# Designing a nanobody against a DUF4926 protein

The target is a DUF4926 domain-containing protein from Verrucomicrobiota.

Target sequence: MIEDLACVRLKRSIAPYPIPVGTTGAVVMVYDADPPGYEVEFFDNEGQTIQDPQTRQFTFTLMEEDLEVIP

Starting nanobody: QVQLQESGGGLVQAGGSLRLSCTASGRTSSILQMGWFRQAPGKDREFVAAILLRSGRTDNAGSVKGRFTISRDNAKNTVYLQMNSLKPEDTAVYYCAAFKNPHYNGAEGADYWGQGTQVTVSS

Predicted starting complex, target first:
Amino acid sequence: MIEDLACVRLKRSIAPYPIPVGTTGAVVMVYDADPPGYEVEFFDNEGQTIQDPQTRQFTFTLMEEDLEVIP
Amino acid sequence: QVQLQESGGGLVQAGGSLRLSCTASGRTSSILQMGWFRQAPGKDREFVAAILLRSGRTDNAGSVKGRFTISRDNAKNTVYLQMNSLKPEDTAVYYCAAFKNPHYNGAEGADYWGQGTQVTVSS
Repeated sequence: MIEDLACVRLKRSIAPYPIPVGTTGAVVMVYDADPPGYEVEFFDNEGQTIQDPQTRQFTFTLMEEDLEVIP
Repeated sequence: QVQLQESGGGLVQAGGSLRLSCTASGRTSSILQMGWFRQAPGKDREFVAAILLRSGRTDNAGSVKGRFTISRDNAKNTVYLQMNSLKPEDTAVYYCAAFKNPHYNGAEGADYWGQGTQVTVSS
């Protein structure tokens, strides 16, 4: 289980999310589910939050297997 | 458990400026995104601008891009909407909205709403 505010990296491409594999981010919310889901804010190379241009979303729902925790 | 209070609306001539404020009170630590929506008479409520409170990342509707700027003062639990180069079509009731989960960024996803503040732009 990944904790709120954990630093993470995307392990696999998740369509239709516009987030490249290897992009780093932070967990902003943990869903109370079994298995748990995670809401993640990702940052581009300039440190700016990546926004989905189609949905205008700033955060993306992912599962634990999609994420690598960064120490 | 969160209350939102808008202020700053009024009557202004086309080409003028106004600054709206929205102050959150109550259990505000759960709020991750705030934004502004507007509703003109006979129309649906439409998105104007949003800000992620932790990172400061902003978004604006295309119709107001370059004219309106959303900003925050987290110490005061307040967001602002600076409205410049106002046009008669900007006339609407402006509503502040707060979101616990930033995944849901449309009006239907807002957890809390203010009562609205009227902005009227005259020719």

All structures and outcomes here are a model's predictions, plausible but untested by experiment.

## The CDR2 and CDR3 loops

What does p.Gly106Thr do in the binder's CDR3, where Gly106 has no lasting contact with the target?

Result: The change is expected to hurt, so the starting nanobody remains the parent sequence. The model finds no reliable binding position, perhaps because the loop needs glycine's flexibility.

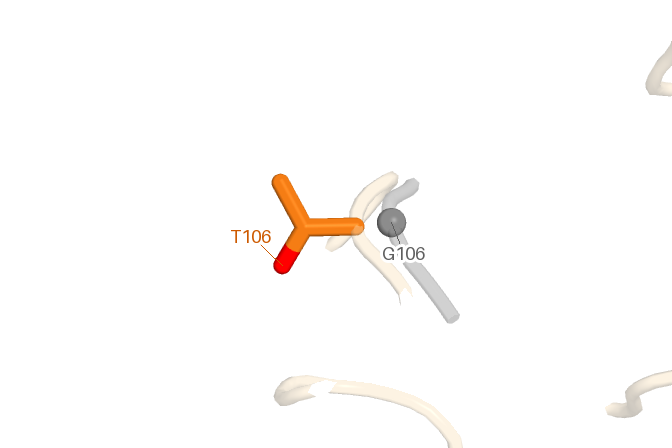
Close-up of p.Gly106Thr, with the old residue gray and the new orange; target residues, otherwise blue, are too distant to appear. In every panel, a dashed line is a polar contact in that particular model; some don't hold up in repeat predictions, and the text doesn't count them.

How does p.Thr58Ile + p.Asn101Ile fare? The binder's Thr58 grazes target Phe58, while its Asn101 rests against target Met29 and hydrogen-bonds to target Tyr31.

Result: This design underperforms in silico and cannot be placed with confidence. Isoleucine's side chain cannot hydrogen-bond, which may matter, though either change could be responsible.

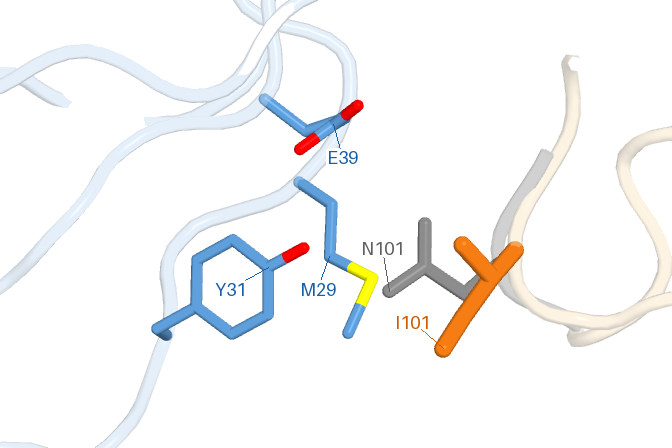
The p.Asn101Ile change, overlaid on the parent pose near target Met29, Tyr31 and Glu39.

What about p.Leu52Val, which shortens a CDR2 side chain lying against target Phe58?

Result: It is predicted to be harmful, and the binding position becomes uncertain. Valine may be too short to cover the aromatic ring as leucine does.

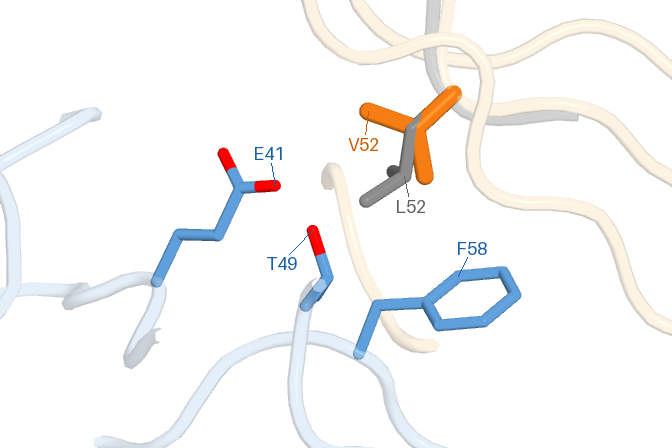
The p.Leu52Val change, overlaid on the parent pose near target Glu41, Thr49 and Phe58.

Does CDR2 suit the aromatic rings of p.Arg54Phe + p.Arg57Tyr? Arg54 brushes the target's Asp4, Leu5 and Val28. Arg57 lies against the target's Thr49 and Phe58, hydrogen-bonding to that threonine's backbone.

Result: The pair is computed to be unfavorable, with no convincing placement. Rigid rings may fit poorly, but their effects cannot be separated.

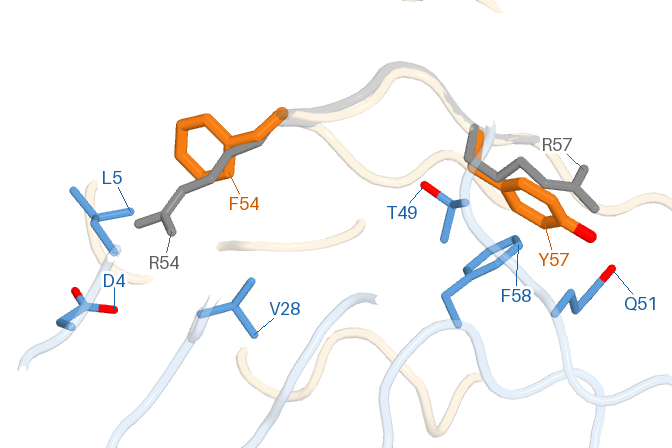
Both p.Arg54Phe and p.Arg57Tyr, overlaid on the parent pose near target Asp4, Leu5, Thr49 and Phe58.

What happens with p.His103Leu? In CDR3, His103 hydrogen-bonds to the target's Glu39, Gln57 and Thr61, presses against that glutamate, and bonds through its backbone to target Thr59.

Result: The design is less likely to bind, by the model, which cannot settle on a pose. Leucine probably leaves this polar patch short of partners.

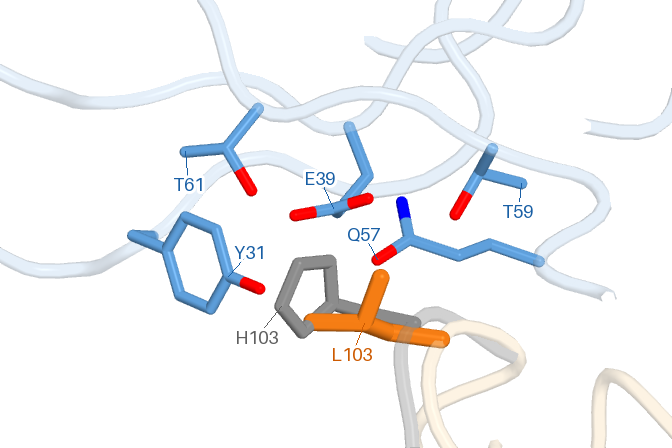
The p.His103Leu change beside target Glu39, Gln57, Thr59 and Thr61.

And p.His103Arg + p.Gly106Asp, which puts charges in place of that hydrogen-bonding histidine and the contact-free glycine?

Result: It underperforms in silico and yields no dependable complex. Losing glycine may again strain the loop, although this design does not isolate that change.

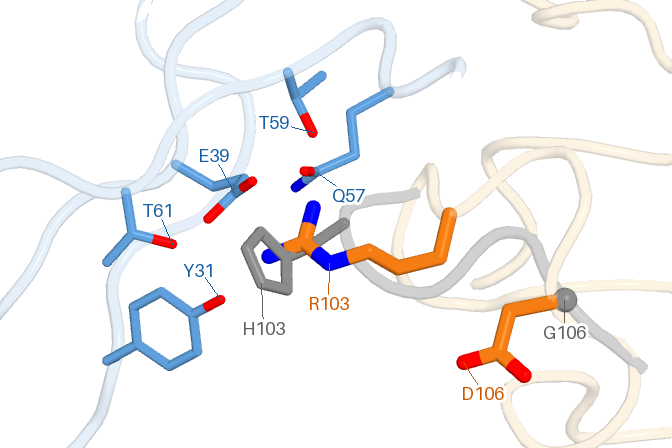
Both p.His103Arg and p.Gly106Asp, overlaid on the parent pose near target Glu39, Gln57 and Thr59.

What follows from p.Arg54Gln, which neutralizes the CDR2 arginine skimming the target's Asp4, Leu5 and Val28?

Result: This is expected to hurt, and no clear pose emerges. Attraction to target Asp4 may count for more than such light contact suggests, which would also fit the design with phenylalanine here.

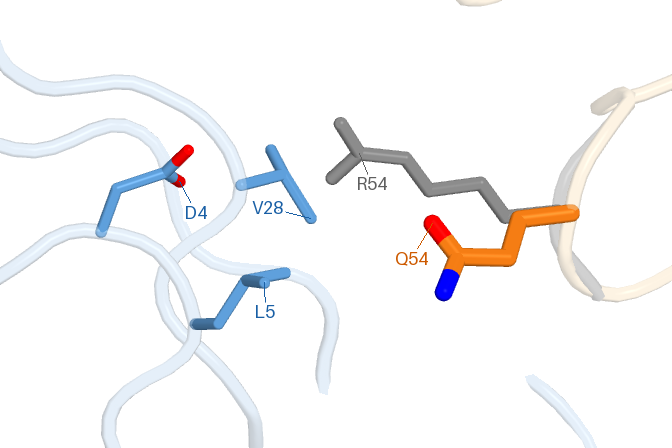
The p.Arg54Gln change, overlaid on the parent pose near target Asp4, Leu5 and Val28.

## Around the target's Phe58 and Met29

How does p.Arg57Pro fare, replacing the CDR2 arginine that touches the target's Thr49 and Phe58 and bonds to the threonine's backbone?

Result: It outperforms the parent sequence by a wide margin in silico and takes its place. Pro57 loses the hydrogen bond but still touches both residues, and the binder's Gln33 replaces its Asp59 against target Phe58. Proline restricts the backbone, so it may hold CDR2 in a shape suited to this surface.

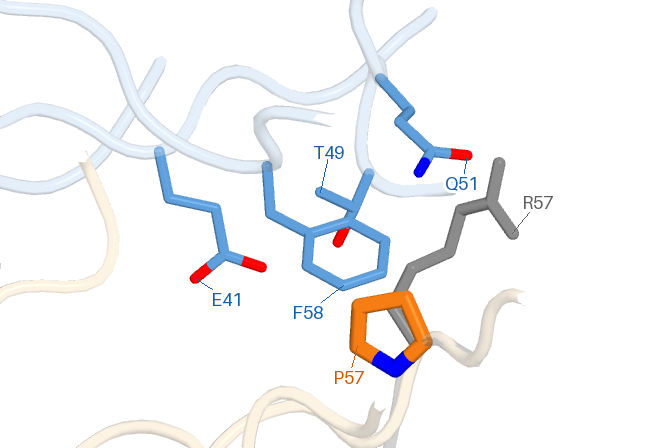
The p.Arg57Pro change beside target Glu41, Thr49, Gln51 and Phe58.

With Pro57 in place, what does p.Leu52Val + p.Asn105Ser do? Leu52 now contacts the target's Glu41 and Phe58, while Asn105 in CDR3 hydrogen-bonds to the target backbone at Thr55 and Arg56.

Result: The pair is predicted to be very harmful. Val52 meets the target's Phe58 and Thr59, Ser105 scarcely reaches asparagine's partners, and the binder's framework Phe47 leaves target Arg56. Both replacements may simply be too short.

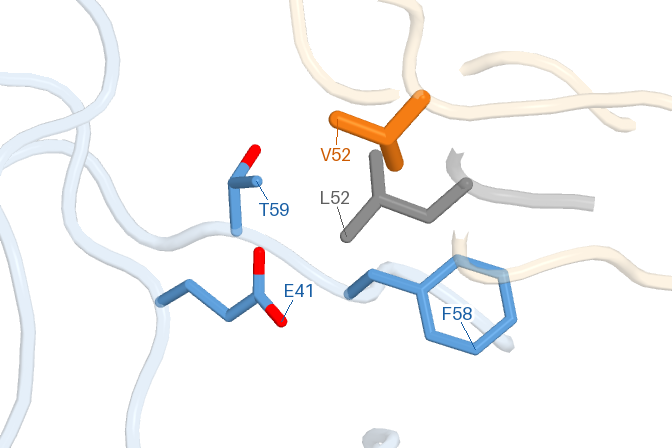
The p.Leu52Val change beside target Glu41, Phe58 and Thr59.

Can a smaller polar residue, through p.Asn101Ser, stand in for the CDR3 asparagine that touches target Met29 and bonds to target Tyr31?

Result: By the model, binding is far less likely. Ser101 keeps the methionine contact but loses the tyrosine bond, and the binder's Asn105 loses its bond to target Thr55. Asparagine's reach appears to matter along with its polarity.

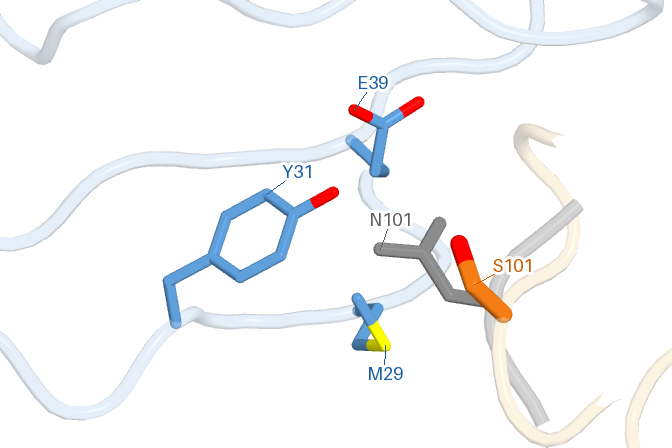
The p.Asn101Ser change beside target Met29, Tyr31 and Glu39.

How does p.Gly106Thr behave in this parent sequence, where Gly106 still has no stable target partner?

Result: It is computed to be strongly unfavorable. Thr106 finds no partner either, although the binder's Asp59 regains target Phe58. The contacts do not explain the outcome.

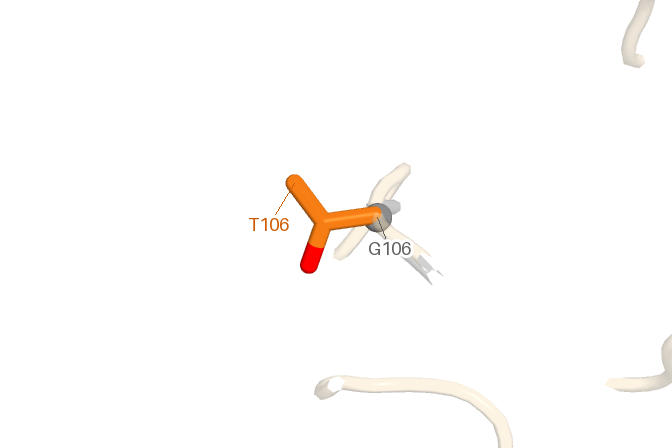
The p.Gly106Thr change, with no target residue near enough to show.

## CDR3 position 103 and the neighboring loops

What comes of p.Leu52Val + p.His103Leu? Leu52 sits against the target's Glu41 and Phe58, and His103 bonds to the target's Glu39, Gln57 and Thr61.

Result: The combination is expected to hurt. Val52 shifts to the target's Phe58 and Thr59, while Leu103 leans on the target's Thr55 and Gln57 without hydrogen bonds. Altered packing and lost polar contacts could both contribute.

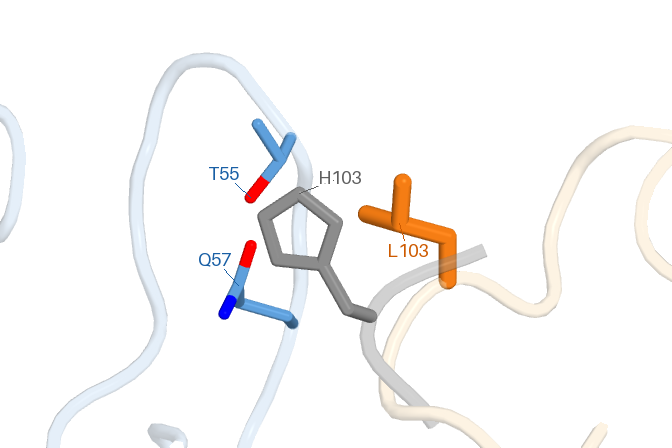
The p.His103Leu change near target Thr55 and Gln57, with the old binder overlaid on the new pose.

What about p.Ala50Val + p.His103Arg? Ala50 in CDR2 only just reaches target Phe58, while His103 has its bonds to the target's Glu39, Gln57 and Thr61.

Result: The pair is predicted to be helpful, and both changes enter the parent sequence. Val50 settles against target Phe58 as the binder's Gln33 eases off it, and the binder's Leu32 gains target Met29. Arg103 makes only a backbone hydrogen bond, to target Thr59. Better hydrophobic packing may outweigh the lost histidine bonds, but neither change can be credited alone.

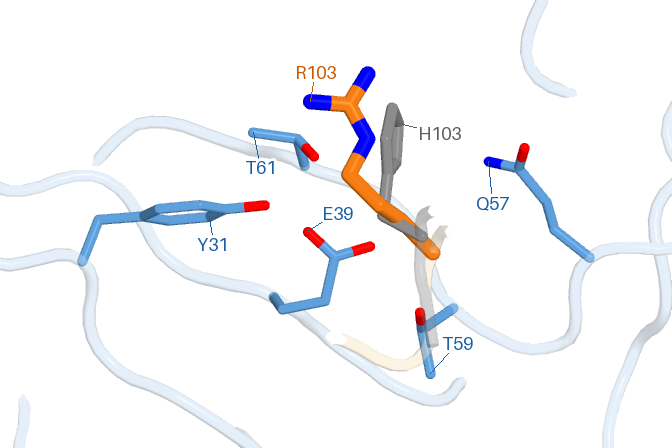
The p.His103Arg change beside target Glu39, Gln57, Thr59 and Thr61.

With Val50 nearby, what does p.Leu52Val do at the leucine touching the target's Glu41 and Phe58?

Result: The design underperforms badly in silico. Val52 again meets the target's Phe58 and Thr59, while the binder's Asn101 and Pro102 lose their contacts with the target's Met29, Tyr31 and Thr59. The shorter side chain may tilt the nanobody at CDR3's expense.

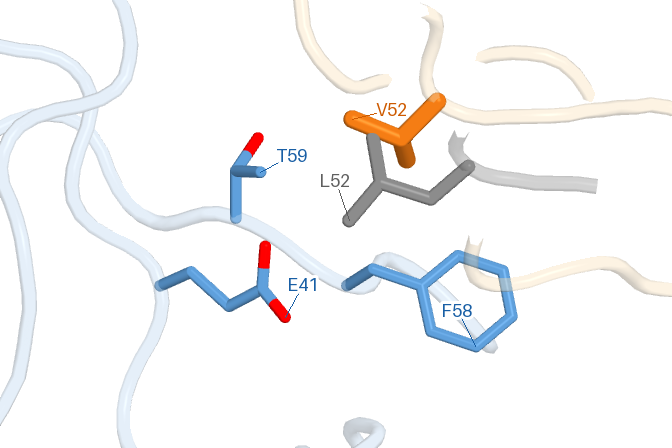
The p.Leu52Val change among target Glu41, Phe58 and Thr59.

How does p.Gln33Phe fare in CDR1, where Gln33 now only grazes target Phe58?

Result: It is computed to be highly unfavorable, with no trustworthy pose. Aromatic rings can stack well, but there may be no room for another here.

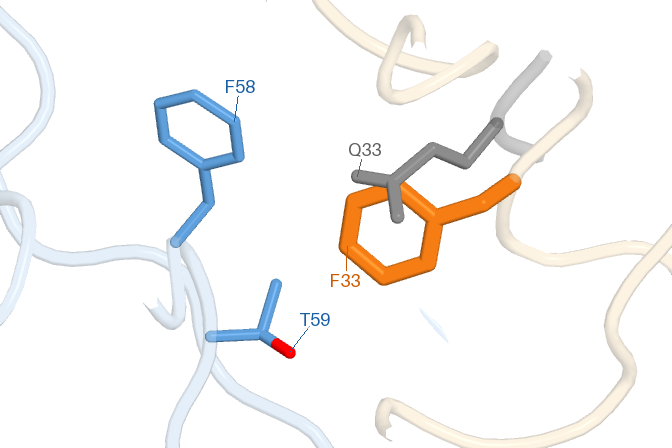
The p.Gln33Phe change beside target Phe58 and Thr59.

What does p.Lys100Leu + p.Asn101Tyr do to CDR3? Lys100 brushes target Met29, while Asn101 rests on that methionine and bonds to target Tyr31.

Result: This design is much less likely to bind, by the model. Leu100's backbone bonds to target Tyr31 and Tyr101 lies against the same residue, but the binder's Pro102 and Arg103 both lose target Thr59. The bulky tyrosine may displace the loop, though leucine could share the blame.

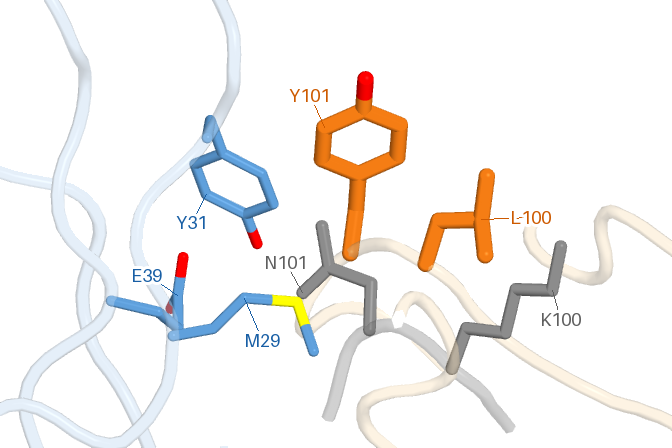
Both p.Lys100Leu and p.Asn101Tyr beside target Met29, Tyr31 and Glu39.

What happens with p.Arg103Leu, given that Arg103 bonds to target Thr59 through its backbone?

Result: The change is expected to hurt greatly. Leu103 loses that bond and merely skims target Gln57, and the binder's Asn105 loses its bond to target Thr55. A polar side chain probably suits the surroundings of target Glu39 better than a hydrophobic one.

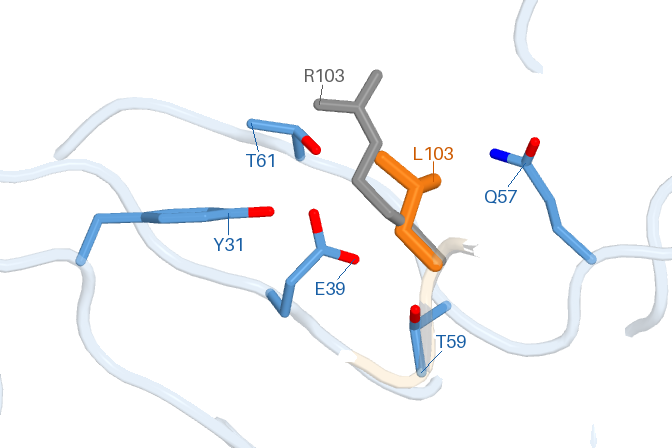
The p.Arg103Leu change beside target Glu39, Gln57, Thr59 and Thr61.

## The whole interface

The best design is p.Ala50Val + p.Arg57Pro + p.His103Arg. It far outperforms the starting nanobody in silico, and its interface is predicted with confidence.

Final sequence: QVQLQESGGGLVQAGGSLRLSCTASGRTSSILQMGWFRQAPGKDREFVAVILLRSGPTDNAGSVKGRFTISRDNAKNTVYLQMNSLKPEDTAVYYCAAFKNPRYNGAEGADYWGQGTQVTVSS

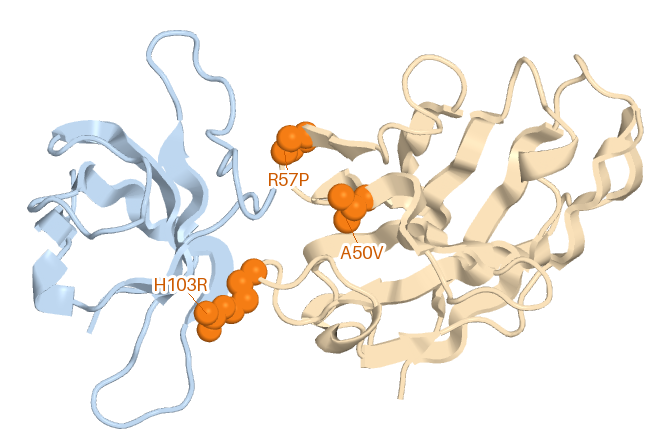
The final complex, with the target pale blue, the binder pale orange and the changed side chains as orange spheres.

The predictions favor compact hydrophobic packing around target Phe58, supplied by the binder's Val50, Leu52 and Pro57. Proline is the only improvement seen in isolation. Polar CDR2 residues border this patch: Arg54 forms a salt bridge with target Asp4, Ser55 bonds to target Glu41, and Asp59 pairs with the target's Gln51 and Arg56.

In CDR3, the model prefers Asn101, which bonds to target Tyr31 and joins CDR1's Leu32 on target Met29. Pro102 rests on the target's Glu39 and Thr59, and Asn105 reaches the target backbone. Binder position 103 appears to need a polar side chain that can carry positive charge, with arginine favored in combination with Val50.

In the binder, the predictions argue against shortening Leu52 or Asn101, neutralizing Arg54, replacing Gly106, or placing phenylalanine at 33 or leucine at 103.